The target is a HicB-like antitoxin domain-containing protein from Planctomycetota.

Target sequence: MQTFTVTIAKGEKFYIAQCKEHSNCFTQGKTIEEAIHNIKEVIELILEIKKPKIKVVLKEALVNAL

Starting nanobody, numbered sequentially along its chain: QLQLQESGPGLVKPSETLSLTCTVSGGSISSDYYFWSWIRQPPGKGLEWIGHIFYRGFTNYNPSLENRVTISVDTSKNQFSLKLSSVTAADTAVYYCARDRISAGGGGAEDYRGQGTLVTVSS

Predicted starting complex, target first:
């Protein structure tokens, strides 16, 4: 089971996604869905893993802003 | 041009907390495009990433240090900081703050680094 923990936070313009287990795996998206899509692609590219499974964790600031 | 300047005590006693501040000038710390990072280089060794922070408080830490590290940001002062608790001689290093670009293609690219400050852990 290779599930990656992806945390998401909201900036002023973008959502920022980062992989907790791999410090070089992070990206941005205009929506939460885009950020999730992009971080999966980053994990595939950098770690050479097809169809990575992720666990999404929303940061407190993002939860309050929803 | 953007500049990063580390400041803080150069000598810290064992078991105490190492505390450093990075002052950002020539650009805003409040940017969706960057993480703000701390890295260190012990004498005779390679660079070790400590962690980074997004200006809204979103952090990630090196797992080997995460139980002793706190990185924080003060956007009103355009600064971010490092606290490393329970230090030993192994924490003696040159400490650098840095700016890492966040891209849609992934991976960080450090584009600015401070000059570094030596912190010695000694009685």
């Amino acid at each position: 089971m290779q599930t990656f923990t992806v945390t998401i936070a909201k900036g002023e313009k973008f959502y920022i996604a980062q992989c907790k287990e791999h410090s070089n795996c992070f990206t941005q998206g205009k929506t939460i869905e885009e950020a999730i899509h992009n971080i999966k692609e980053v994990i595939e590219l950098i770690l050479e893993i097809k169809k990575p499974k992720i666990k999404v964790v929303l940061k407190e600031a993002l939860v309050n802003a929803l | 041009q953007l500049q990063l300047q580390e400041s803080g005590p150069g000598l810290v006693k064992p078991s105490e907390t190492l505390s450093l501040t990075c002052t950002v000038s020539g650009g805003s710390i409040s940017s969706d495009y960057y993480f703000w990072s701390w890295i260190r280089q012990p004498p005779g060794k390679g660079l070790e990433w400590i962690g980074h922070i997004f200006y809204r408080g979103f952090t990630n830490y090196n797992p080997s240090l995460e139980n002793r590290v706190t990185i924080s940001v003060d956007t009103s002062k355009n600064q971010f900081s490092l606290k490393l608790s329970s230090v030993t001689a192994a924490d003696t290093a040159v400490y650098y703050c840095a700016r890492d670009r966040i891209s849609a293609g992934g991976g960080g690219a450090e584009d600015y680094r401070g000059q570094g400050t030596l912190v010695t852990v000694s009685s």

All structures and outcomes below are a model's predictions, plausible but untested by experiment.

## S103P and G105R

What happens when the binder's CDR3 takes S103P and G105R together? The pair is predicted to be advantageous, and this variant becomes the template on which further changes are made. Pro103 keeps serine's backbone hydrogen bond to target Thr27 and adds packing against target Phe26. Where Gly105 only grazes the surface, Arg105 forms a salt bridge with target Glu41. Either change, or both, could account for the gain.

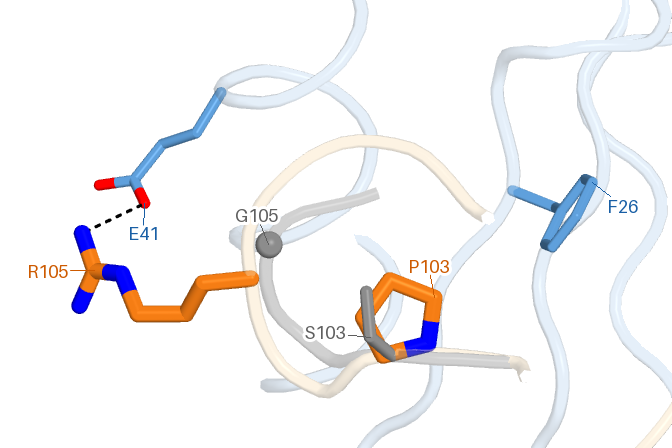
S103P and G105R near target Phe26 and Glu41, with old side chains in gray, new ones in orange and target residues in blue. Only one of the repeated predictions is pictured each time, with dashes for its possible hydrogen bonds; the text goes by what most predictions agree on, which may be fewer bonds.

## R56F

How does an aromatic ring fare in CDR2, with R56F? Predicted affinity is lower. Arg56 hydrogen-bonds to the backbone of target Lys10 and lies against Gly11 and Ala61. Phenylalanine gives up that bond and settles on target Ala9, Gly11 and Ile16. Binder Phe54 already covers much of this patch, so a second ring may crowd it.

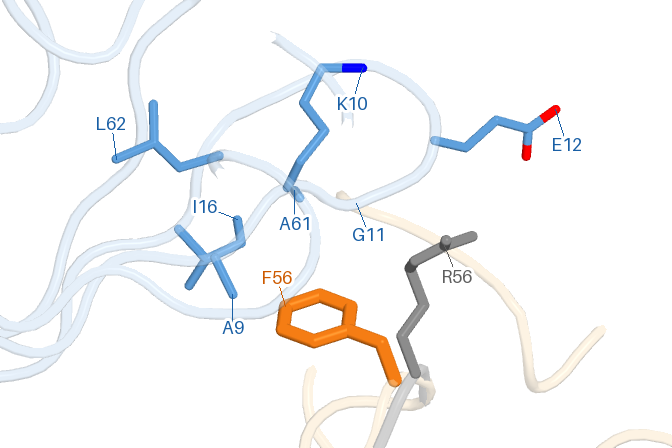
R56F with target Ala9, Lys10, Gly11, Ile16 and Ala61.

## S30R

Does a positive charge in CDR1, from S30R, make a difference? Predicted affinity hardly moves, and the template keeps serine. Ser30 has no lasting contact with the target, whereas arginine reaches target Glu12 to form a salt bridge. The attraction may only just repay the cost of immobilizing a long side chain and displacing water.

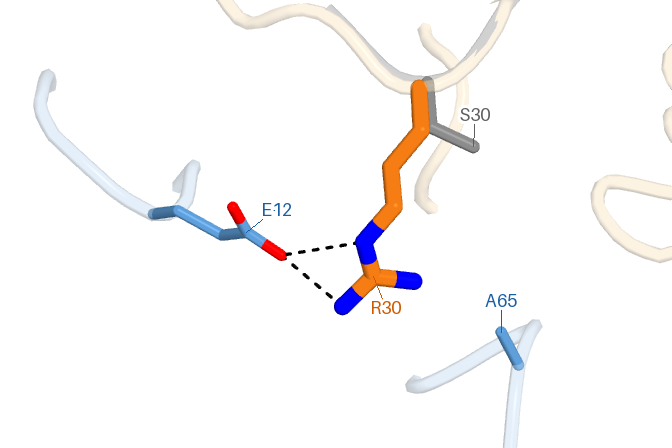
S30R with target Glu12 and Ala65.

## G106F

What if G106F gives a CDR3 glycine a large side chain? The change is predicted to be damaging. Gly106 brushes target Phe26, Val42 and Leu45, while phenylalanine rests against the helical Leu45. That contact does not explain the loss, though the loop may need glycine's flexibility.

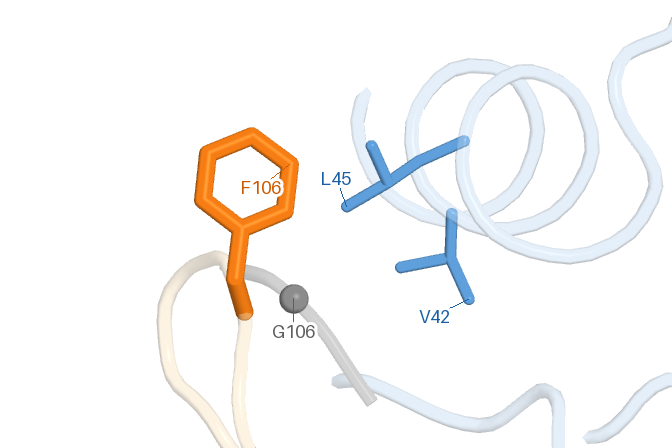
G106F with target Val42 and Leu45.

## D100L

How does CDR3 respond to D100L? Predicted affinity is higher, and leucine joins the template. Asp100 makes no stable contact, and Leu100 only skims target Phe26. Over in CDR2, however, Phe58 gains packing on target Ile8 and Ile16, and the backbone of binder Thr59 bonds to target Gln18. The benefit may come from removing a charge beside a hydrophobic surface, or from reseating the binder.

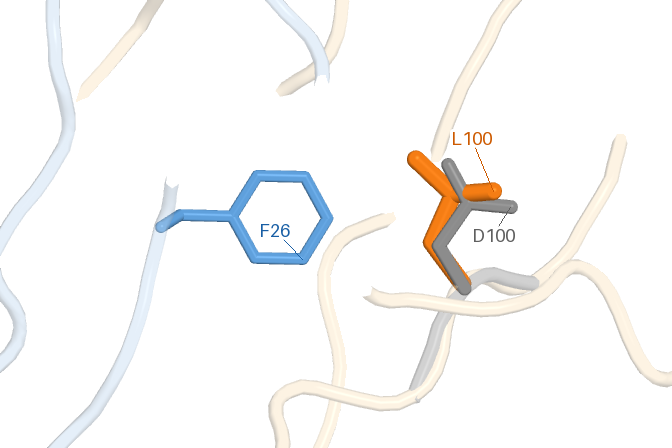
D100L with target Phe26.

## D32E

Does it matter if D32E lengthens an acidic CDR1 side chain by one carbon? It does, and the effect is predicted to be damaging. Asp32 nestles against the target stretch from Gly11 to Phe14, hydrogen-bonding to the backbone of Glu12, Lys13 and Phe14. Glutamate loses the Phe14 bond and brings its charge close to that of target Glu12, while binder Tyr55 loses its bond to the Glu12 backbone. The shorter acid seems to fit this turn more precisely.

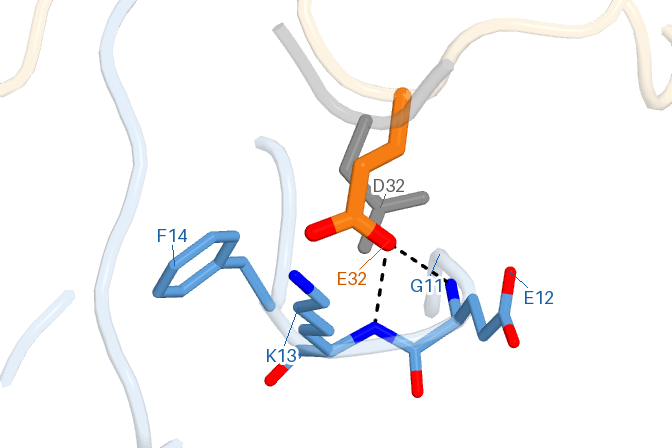
D32E with target Gly11, Glu12, Lys13 and Phe14.

## F54Y

What does an added hydroxyl do in CDR2, with F54Y? This variant has lower predicted affinity. Phe54 lies on target Gly11 and Ile16, but tyrosine holds only Ile16. Binder Arg56 trades its Gly11 packing for a salt bridge with target Glu12, and binder Tyr55 loses its bond to that residue's backbone. Despite new contacts elsewhere, the hydroxyl appears to disturb a close fit against the target loop.

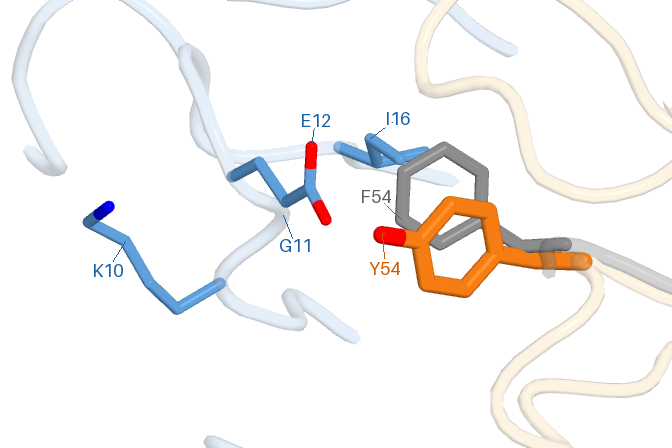
F54Y with target Gly11, Glu12 and Ile16.

## F54W

And what of a larger ring at the same position, F54W? Predicted affinity is far lower. Tryptophan keeps target Gly11 and Ile16 and spreads onto Ala9 and Lys10, and CDR3 gains backbone hydrogen bonds, but binder Asp32 stops packing against target Lys13. Together with the tyrosine result, this suggests that anything larger than phenylalanine here unsettles its neighbors.

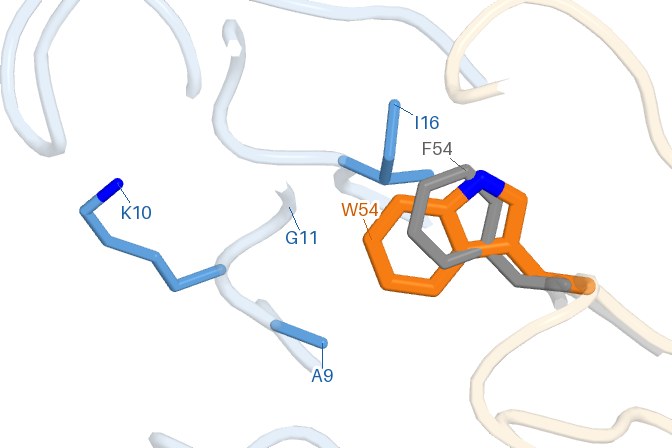
F54W with target Ala9, Lys10, Gly11 and Ile16.

## R56T

What follows when R56T puts a short polar residue in CDR2? The change is predicted to be tolerated, with no gain to carry forward. Arginine's bond to the target Lys10 backbone and its packing on Gly11 give way to glancing contacts with target Lys10, Gly11 and Glu60. Those arginine contacts apparently contribute little.

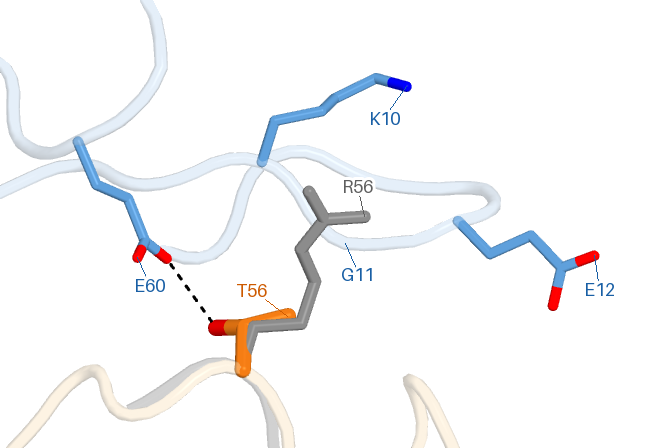
R56T with target Lys10, Gly11 and Glu60.

## R56G

What if R56G removes that side chain altogether? Predicted affinity is about the same, and arginine stays. Glycine leaves target Lys10 and Gly11 and only grazes Leu62 and Ala65, while binder Phe54 picks up target Leu62. Since arginine seems dispensable, the earlier penalty for phenylalanine probably comes from the ring itself.

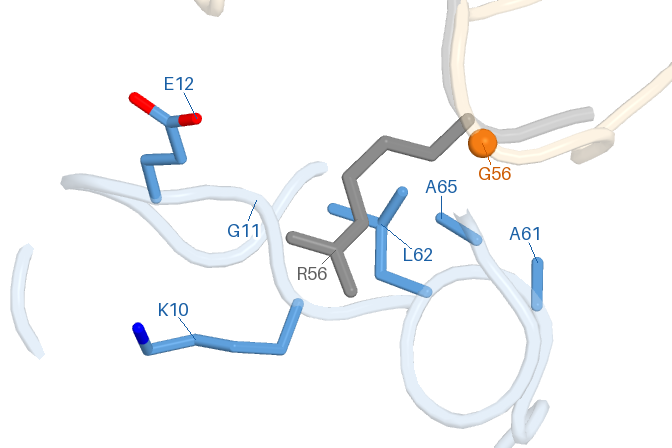
R56G with target Lys10, Gly11, Leu62 and Ala65.

## F58I and N60Y

How do F58I and N60Y work together in CDR2? The pair is predicted to be neutral and is not kept. Phe58 spans target Thr7, Ile8, Ala9, Ile16, Gln18 and Lys59, of which isoleucine retains only Lys59. Tyr60 leans on target Gln18, as asparagine does. Binder Thr59 loses its backbone bond, while the CDR3 backbone gains bonds to target Gln28 and Asn38. Gains may offset losses, but the two changes cannot be judged separately.

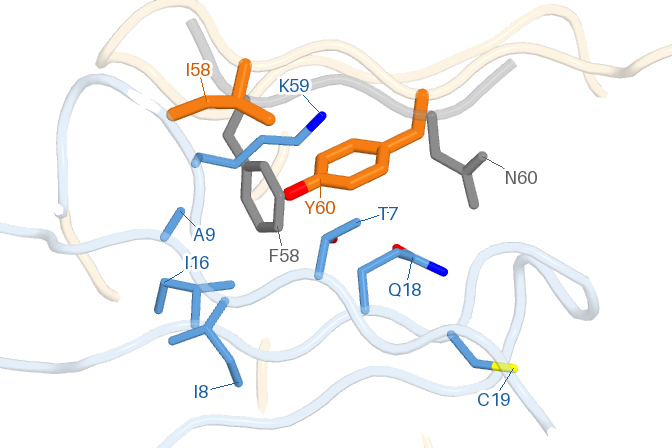
F58I and N60Y with target Thr7, Ala9, Ile16, Gln18 and Lys59.

## A104Q

What does a longer, polar side chain bring to CDR3, with A104Q? Predicted affinity is essentially unchanged, so alanine remains. Glutamine preserves the backbone bond to target Thr27, and adds packing on Gln28 and a hydrogen bond to Glu34. Such polar contacts may merely replace similar ones with water.

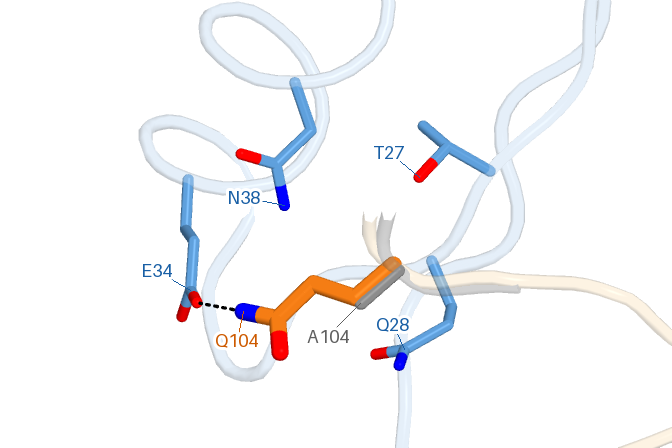
A104Q with target Thr27, Gln28 and Glu34.

## F58Y

How is a hydroxyl received in CDR2 with F58Y? It is predicted to be tolerated, without improving on the template. Tyrosine keeps most of phenylalanine's packing and hydrogen-bonds to target Thr7 and to the backbone of Thr7, Ile16 and Gln18. Meanwhile, binder Asn60 slips off target Gln18. The new bonds may do no more than pay for burying a polar group.

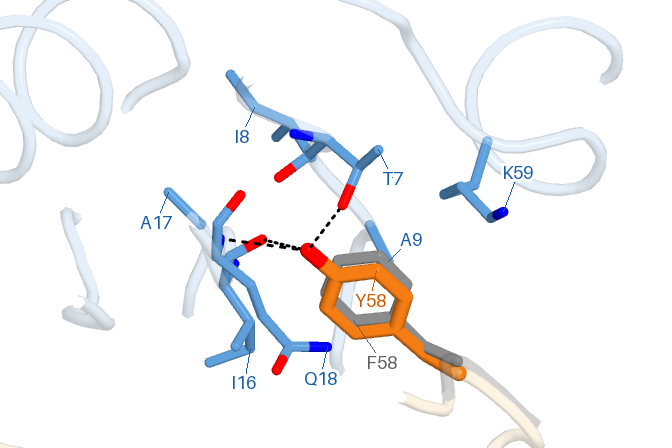
F58Y with target Thr7, Ala9, Ile16 and Gln18.

## D32S and R56L

What comes of combining D32S in CDR1 with R56L in CDR2? The combination is predicted to be severely damaging. Serine bonds to target Glu12 but lacks aspartate's hold on the loop backbone, and binder Tyr33 loses target Phe14. Leu56 drops arginine's contacts and only brushes target Glu12, Leu62 and Val63. Earlier variants make Asp32 a likely source of the loss, but position 56 has also responded poorly to a large hydrophobic residue, so leucine may contribute.

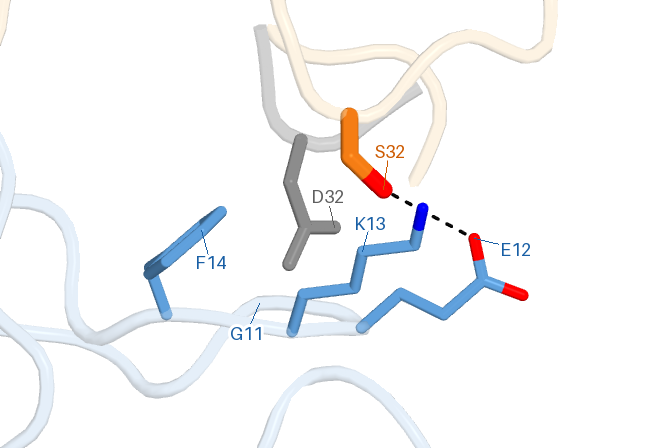
D32S with target Gly11, Glu12, Lys13 and Phe14.

## D32L and F58I

What about aliphatic residues in both CDR1 and CDR2, with D32L and F58I? Predicted affinity is much lower. The model cannot place this variant reliably, so there are no new contacts to interpret. Leucine's side chain cannot make Asp32's hydrogen bonds to the target loop, which is a plausible cause, although replacing the broadly packed Phe58 may add to the loss.

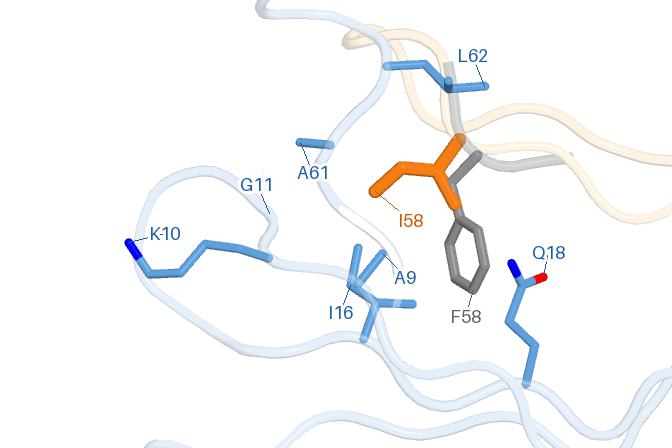
F58I with target Ala9, Ile16 and Gln18.

## F58L

How does F58L fare as a single change in CDR2? It is predicted to be advantageous and is kept. Leucine holds on to target Thr7, Ile8, Ala9 and Gln18, and exchanges Ile16 and Lys59 for Leu62. Binder Phe54 now reaches target Ala9, binder Arg56 moves from target Gly11 to Leu66, and binder Asn60 bonds to the target Lys20 backbone. Binder Pro103 loses its bond to target Thr27. Leucine's shape may let CDR2 settle more closely on the target's strands.

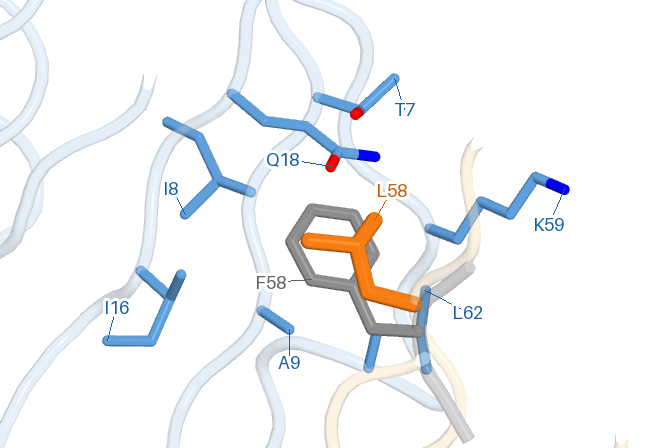
F58L with target Thr7, Ile8, Ala9, Gln18 and Leu62.

## The resulting design

The best variant overall carries F58L, D100L, S103P and G105R. Its predicted affinity is far higher than that of the starting nanobody, and its interface is modelled with confidence.

Final sequence: QLQLQESGPGLVKPSETLSLTCTVSGGSISSDYYFWSWIRQPPGKGLEWIGHIFYRGLTNYNPSLENRVTISVDTSKNQFSLKLSSVTAADTAVYYCARLRIPARGGGAEDYRGQGTLVTVSS

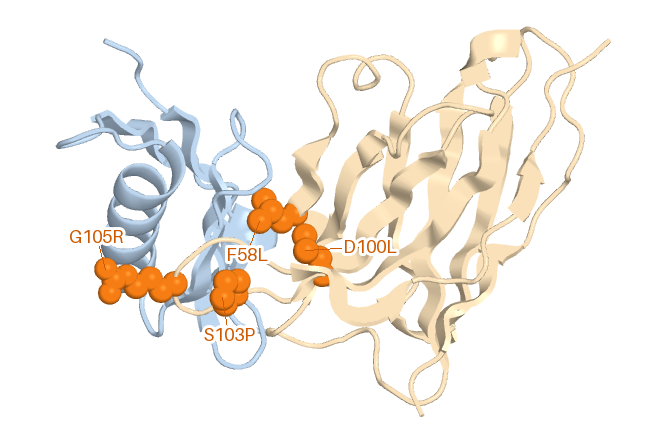
The whole final complex, with the target in pale blue, the binder in pale orange and side chains that differ from the start as orange spheres.

## What this target wants

The predictions favor a precise fit around target Gly11 to Phe14. Binder position 32 does best with aspartate, whose short side chain bonds to that backbone, and position 54 with phenylalanine, lying on target Gly11 and Ile16. On the neighboring strands, leucine is the preferred residue among those tried at binder position 58.

Around target Phe26, the model favors nonpolar company, supplied by binder Phe35, Leu100 and Pro103. Binder Arg105 pairs with target Glu41, though its benefit is seen only together with Pro103.

The predictions argue against replacing binder Asp32, enlarging Phe54, or putting phenylalanine at 56 or 106. Position 56 otherwise accepts threonine or glycine as well as arginine. Extra polar contacts from binder positions 30, 58 and 104 bring no predicted gain, so a new bond alone is little reason to keep a change.